Design review of a minibinder against the Bremerella DUF4259 domain-containing protein

The starting design is a 78-residue helical minibinder that lays its second and third helices, and the loop joining them, across a mostly helical face of the DUF4259 domain-containing protein from Bremerella. All structures and changes in binding described here come from prediction, not measurement.

Target sequence: MGSWGFGNFQNDAALDYVEGIADQVRSQLVHPDEIEDLLMLMAQVDMLRVLVEHCNARPPEEAELIALRDACLEIFDEEKEEFYSTPEDAAERRDIIAKTFCRFLKVRKDWD

Starting design: PTLAEAVEALKEALDNGDAEEAEYAFLELLMMLANPPPDFTSQEREDFLEAAEFAVENIERVVELAREHYEEEERAAS

Modelled complex:
Amino acid sequence: MGSWGFGNFQNDAALDYVEGIADQVRSQLVHPDEIEDLLMLMAQVDMLRVLVEHCNARPPEEAELIALRDACLEIFDEEKEEFYSTPEDAAERRDIIAKTFCRFLKVRKDWD
Amino acid sequence: PTLAEAVEALKEALDNGDAEEAEYAFLELLMMLANPPPDFTSQEREDFLEAAEFAVENIERVVELAREHYEEEERAAS
């Protein structure tokens, strides 16, 4: 545990710790097909966004984030008829996925 | 600590307004969430997703509490 300044997300030691967490999350997202659980994949995406937006972590490059979005939507489109009973439920979930990435792309732009 | 214990620690720190404990609990929770086990029971999977949602929903409370604490320390030092 150690005594380190939690009130200072801006200090060098806190930034190194946060970046270590972000690196671990990014490693989970390199091969999204390997997760095989879209809900878990989206939880990891949202967690990385939180680290970038609020904790000063480095974001993925824009192209990488776009590729990840496209991979997630492709996985969703392949699975939606199997897991969603109505087109309305599927459309709602698809919109949530798309909006998650839209928000992350905005966060990335502001981080630059 | 278990994932449930980490979530409860964060909830308690937020309820108490304890910035240092909230930041610590939050970072510990994120570390656990960044390292998902390779195999889940159905219950462990649901607990993990709930914890992740909790973390995402409460980050702004943690950051604001930390910012307020940091600003108070700077005023006291000036």
């Amino acid at each position: 545990m150690g005594s380190w300044g939690f009130g200072n997300f801006q200090n060098d030691a806190a930034l190194d710790y946060v970046e270590g967490i972000a690196d671990q999350v990014r490693s989970q997202l390199v091969h999204p097909d390997e997760i095989e659980d879209l809900l878990m994949l989206m939880a990891q995406v949202d967690m990385l966004r939180v680290l970038v937006e609020h904790c000063n972590a480095r974001p993925p490059e824009e192209a990488e984030l776009i590729a990840l979005r496209d991979a997630c939507l492709e996985i969703f489109d392949e699975e939606k008829e199997e897991f969603y009973s109505t087109p309305e439920d599927a459309a709602e979930r698809r919109d949530i996925i798309a909006k998650t990435f839209c928000r992350f792309l905005k966060v990335r732009k502001d981080w630059d | 600590p278990t994932l449930a214990e980490a979530v409860e620690a964060l909830k308690e720190a937020l309820d108490n307004g304890d910035a240092e404990e909230a930041e610590y609990a939050f970072l510990e929770l994120l570390m656990m969430l960044a390292n998902p086990p390779p195999d889940f029971t159905s219950q462990e999977r649901e607990d993990f997703l709930e914890a992740a949602e909790f973390a995402v929903e409460n980050i702004e409370r943690v950051v604001e509490l930390a910012r307020e604490h940091y600003e108070e320390e700077e005023r006291a030092a000036s």

On the binder's second helix, E23 meets the target loop around F6 and F9, while L27, L30 and M31 cover target Y17, I21, M47 and L51. The backbone of binder L33 hydrogen bonds to target Q44, and binder N35 to target Q24. Binder F40, F48 and L49 gather around target M40, near a salt bridge from binder R45 to target D37. Farther along the third helix, binder V56, I59, E60 and V63 follow the target helix from D46 to H54.

Step 1 is L27G, in the second helix, and predicted affinity rises. The leucine rests against target F6 and Y17; the glycine gives up that packing but makes a backbone hydrogen bond to Y17. Binder I59 also reaches target C55, while binder L30 leaves target L51. Removing the side chain may let the helix settle closer in this background. L27G becomes the working design.

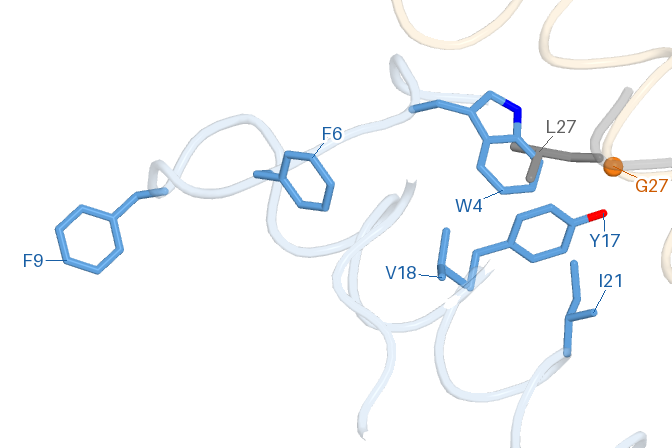
L27G near target F6, F9, Y17 and I21, with the old side chain in gray, the new residue in orange and target residues in blue. These views use one predicted model apiece and draw its polar contacts as dashes; only those that persist from model to model count as bonds in the text.

Step 2, F48Q in the third helix, scores far below the working design. Glutamine still touches target M40, as the phenylalanine does, but the binder shifts, and its L30 and M31 both lose target I21. A polar amide is probably a poor substitute for an aromatic ring in the hydrophobic cluster around the methionine. F48 stays.

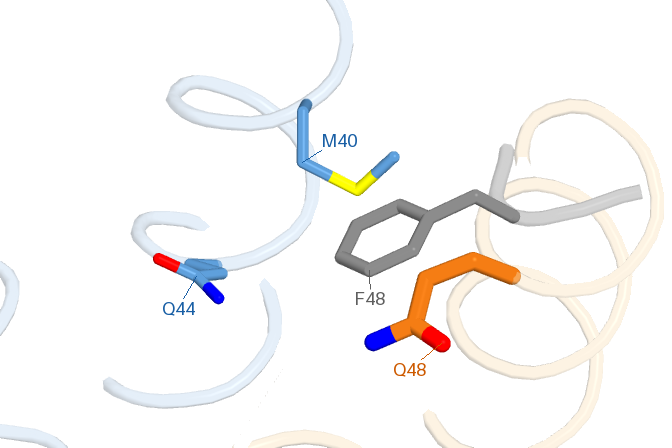
F48Q beside target M40 and Q44.

Step 3 combines L33T/E60Q/R67K and is predicted to be severely damaging. Beforehand, binder L33 engages target Q44 and M47, binder E60 lies against target H54, and binder R67 has no consistent partner. The variant cannot be placed reliably on the target, so its contacts are unknown. Threonine, shorter than leucine and less suited to a helix, is a plausible cause, but the edits are not separated. None is kept.

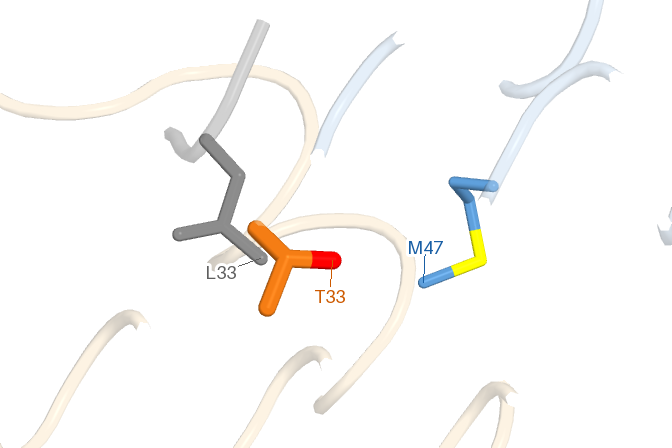
L33T beside target M47.

With F48W in step 4, the design is expected to be a stronger binder. Where phenylalanine reaches only target M40, tryptophan spans M40, A43, Q44 and M47. Some contacts go, including the backbone hydrogen bond from binder L33 to target Q44, while binder P36 gains target M40 and binder V56 gains target M47. Together with the glutamine result, this suggests that the site favors a broad, largely nonpolar ring able to cover successive turns of the target helix. W48 is carried forward.

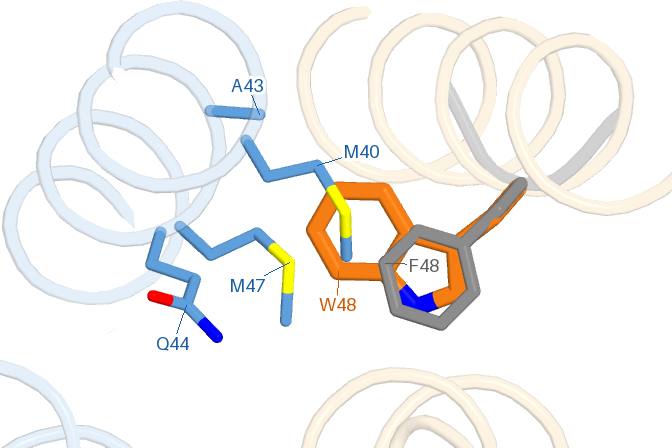
F48W with target M40, A43, Q44 and M47.

Step 5 makes A52I, one turn along the third helix, and predicted affinity falls. Alanine only grazes target A43 and M47, whereas isoleucine packs against both. However, binder W48 loses target A43 and binder V56 loses target M47, so in this setting the added bulk may compete with its neighbors for the same surface. The working design keeps A52.

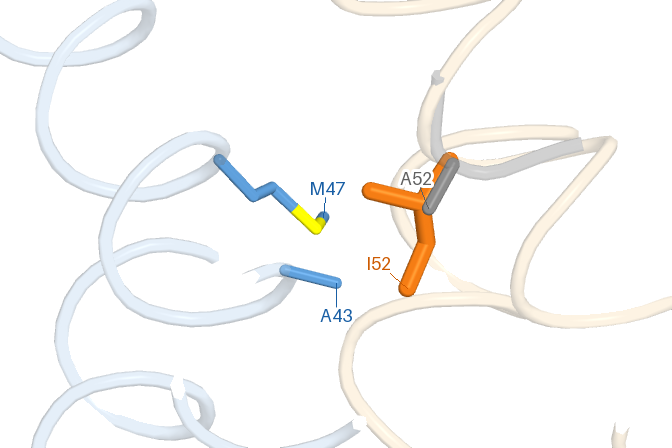
A52I facing target A43 and M47.

Step 6, I59G/Y70D, is predicted to be tolerated, with no clear gain or loss. Binder I59 sits among target V50, L51, H54 and C55, and glycine retains just a glancing contact with V50. At binder position 70, tyrosine's contact with target G2 gives way to aspartate brushing target N8. Binder V63 picks up target H54, which may compensate in part, but the contacts do not explain why losing so much packing costs so little. Neither edit is adopted.

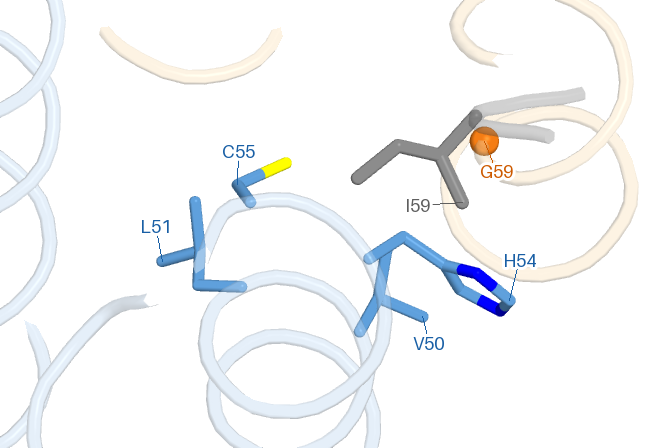
I59G among target V50, L51, H54 and C55.

In step 7, E28Q leaves predicted affinity about where it is. Both glutamate and glutamine merely skim target Y17, so the charge at this edge of the second helix seems to matter little. The working design is unchanged.

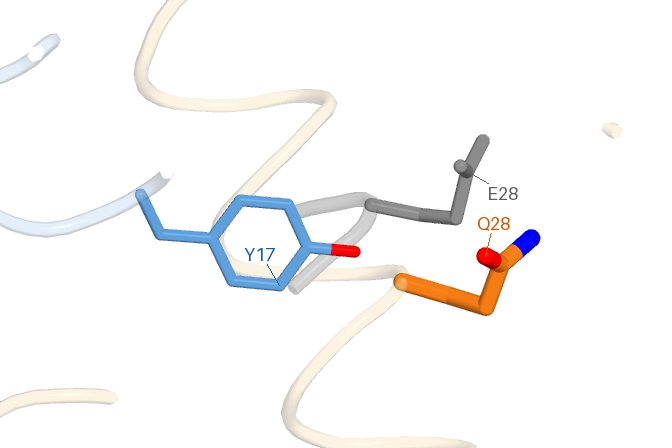
E28Q near target Y17.

Step 8 brings G27L/M31P/E60K, which scores above the working design. The restored leucine packs against target F9 and Y17 and makes a backbone hydrogen bond to Y17, where the glycine by now has only faint contacts. Binder P31 takes over the methionine's contact with target I21, and binder K60 stays against target H54. Binder L30 regains target L51, and the backbones of binder L33 and A34 both hydrogen bond to target Q44. Proline often bends a helix and may reseat the end of this one, though no single edit can be credited. Glycine is evidently not required for the bond to Y17. All three edits are kept.

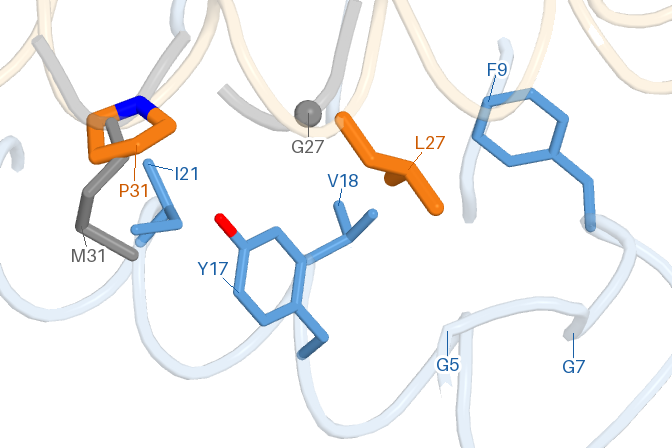
G27L/M31P with target F9, Y17, V18 and I21.

For step 9, Y24F/F26S, predicted affinity is lower. Binder F26 leans on target L51, but serine only brushes target F6, and binder L30 loses L51 as well. Binder position 24 goes from no stable contact to a light touch on target F9. Thinner hydrophobic cover over target L51 is a likely reason, although the two edits are not tested apart. Both are dropped.

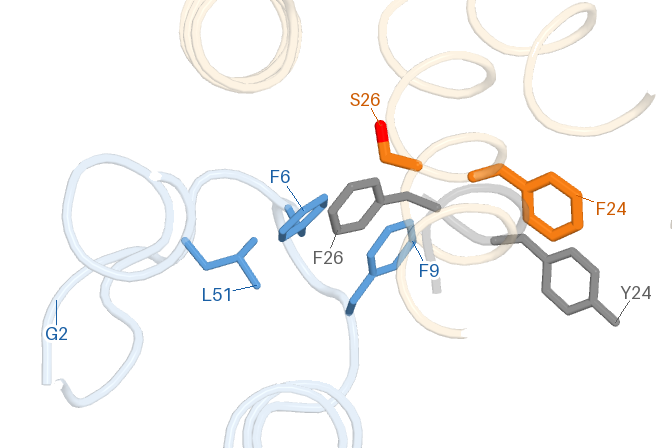
Y24F/F26S with target F6, F9 and L51.

Step 10 tries L30I/A34V, and predicted affinity falls sharply. Binder position 30 keeps target I21 but trades target L51 for M47. Valine keeps the alanine's backbone hydrogen bonds and adds packing against target I21, Q24 and V25, yet the hydrogen bonds from binder E23 to the target N8 backbone and from binder L33 to target Q44 disappear. Both new side chains branch near the backbone and may fit poorly on this closely seated helix, despite the added contacts. L30 and A34 remain.

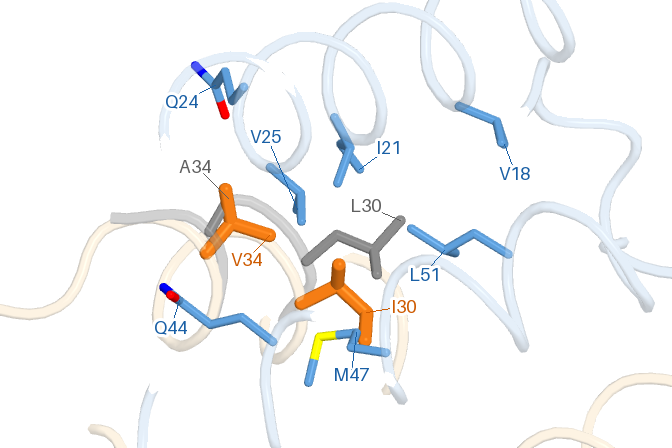
L30I/A34V with target I21, Q24, V25, Q44, M47 and L51.

Step 11 applies E28Q to the current background, and it scores level with the working design. Neither side chain holds a lasting contact with the target here, consistent with a peripheral position. E28 is retained.

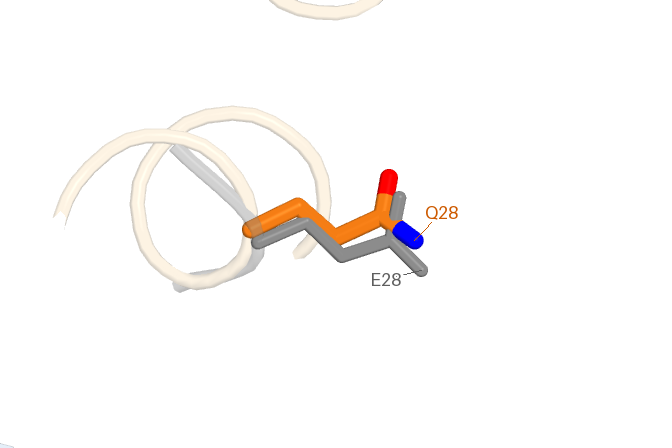
E28Q, with no target residue near enough to be drawn.

Step 12 pairs F40M/A52I and is predicted to be advantageous. In the binder's loop, the new methionine lies against target M40, as the phenylalanine does. Binder I52 replaces alanine's marginal contact with packing across target A43, Q44 and M47, this time at no cost to its neighbors' contacts. Since A52I alone lowers predicted affinity in step 5, its value appears to depend on context: the flexible methionine, the edits from step 8, or both may make room for it. Both edits enter the working design.

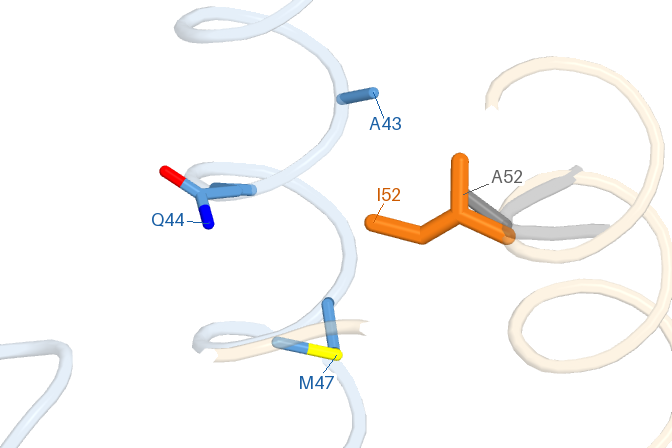
A52I with target A43, Q44 and M47.

Step 13 is E20S, which is predicted to be tolerated but brings no benefit. Neither glutamate nor serine engages the target consistently from this early part of the second helix, so there is probably little to gain or lose. The edit is not taken up.

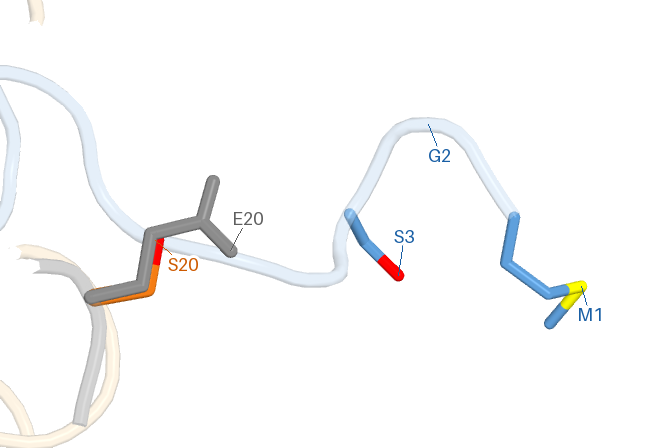
E20S near target M1, G2 and S3.

After E20K/I59K in step 14, the design is expected to be a much weaker binder. No dependable bound arrangement emerges. Binder E20 has no regular partner, whereas binder I59 rests on target V50, H54 and C55. Because glycine at 59 is tolerated in step 6, placing a charge against this largely nonpolar patch is a likelier explanation than losing isoleucine, though the charge reversal at 20 may contribute. Both edits are discarded.

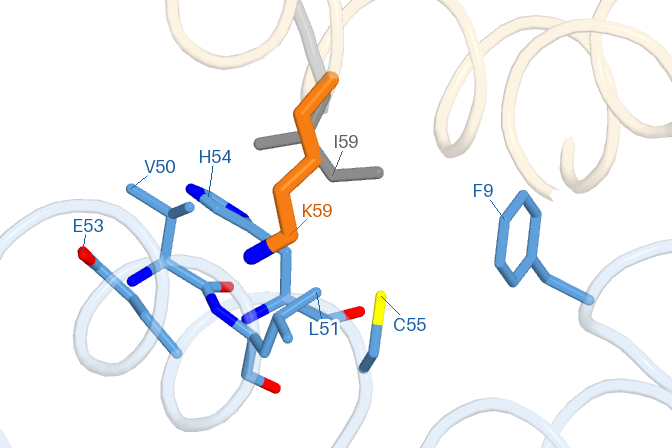
I59K laid onto the earlier design's pose, near target V50, L51, H54 and C55.

Step 15, E23F/Y24N/L49D, scores far below the working design. Before the edits, binder E23 touches target F9, binder Y24 has no settled contact, and binder L49 covers target L39 and M40. The variant's position on the target is too uncertain to read new contacts from. An aspartate facing those hydrophobic side chains would plausibly be costly, but the other edits could share the blame. The working design stands.

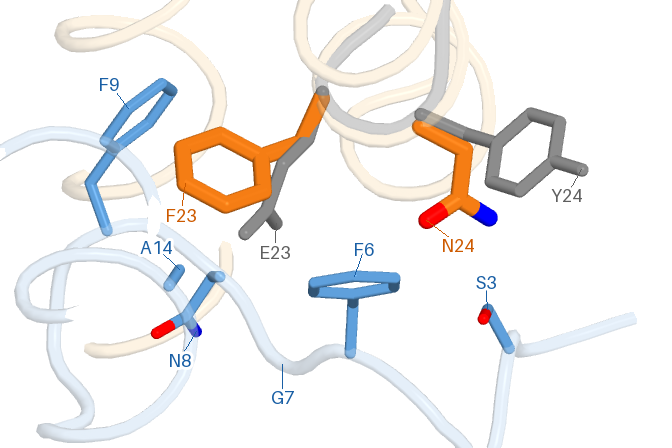
E23F/Y24N overlaid on the earlier design's pose, near target F6, G7, N8 and F9.

Step 16 makes E20D/W48F/Y70L, and predicted affinity is lower. Phenylalanine at binder position 48 holds target M40 but gives up A43 and Q44, and binder M40 and R45 lose their packing against target M40. Binder position 20 still has no firm contact, and position 70 remains marginal. The smaller ring is the likely cause, since step 4 isolates the opposite exchange and favors tryptophan. None of these edits is kept.

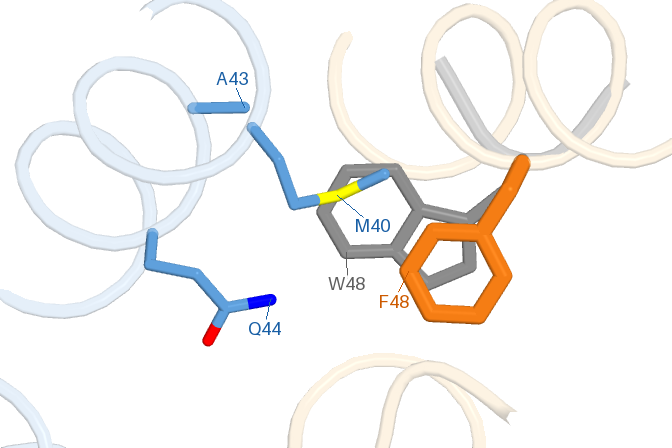
W48F with target M40, A43 and Q44.

Step 17, L49A, is predicted to be highly damaging. Leucine spans target L39 and M40, while alanine reaches only L39. The effects spread: binder F26 loses target L51, and binder A34 and I52 lose their contacts with target Q44. This single edit suggests that a substantial hydrophobic side chain here helps seat the whole binder, which also fits the result for the variant containing L49D. L49 stays.

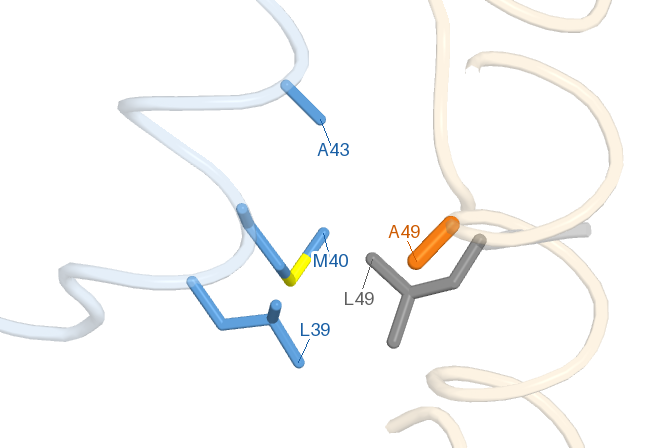
L49A beside target L39, M40 and A43.

The best design overall is the one from step 12. It differs from the start by M31P/F40M/F48W/A52I/E60K, with position 27 back at leucine. Its predicted affinity is far higher than that of the start, and its interface is modelled with confidence.

Final design: PTLAEAVEALKEALDNGDAEEAEYAFLELLPMLANPPPDMTSQEREDWLEAIEFAVENIKRVVELAREHYEEEERAAS

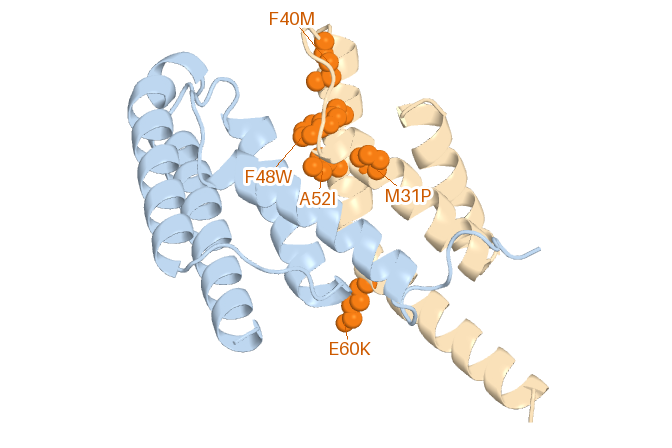
The final complex, with the target in pale blue, the binder in pale orange and side chains that differ from the start as orange spheres.

The predictions favor a binder that covers the target helix from L39 to M47 with well-fitted hydrophobic side chains. The clearest preferences are tryptophan at binder position 48, across target M40, A43 and Q44, and leucine at 49, over target L39 and M40. Isoleucine at binder position 52 is favored only in the later background, alongside methionine at 40. On the second helix, the favored arrangement has binder F26, L27, L30 and P31 covering target Y17, I21 and L51, with a small residue at 34 and backbone hydrogen bonds to target Q44, though this evidence comes mostly from combined edits. Binder positions 20 and 28 accept neutral polar replacements. The predictions argue against smaller or polar residues at binder positions 48 and 49 and, less certainly, against serine at 26, lysine at 59, and beta-branched residues at 30, 33 and 34.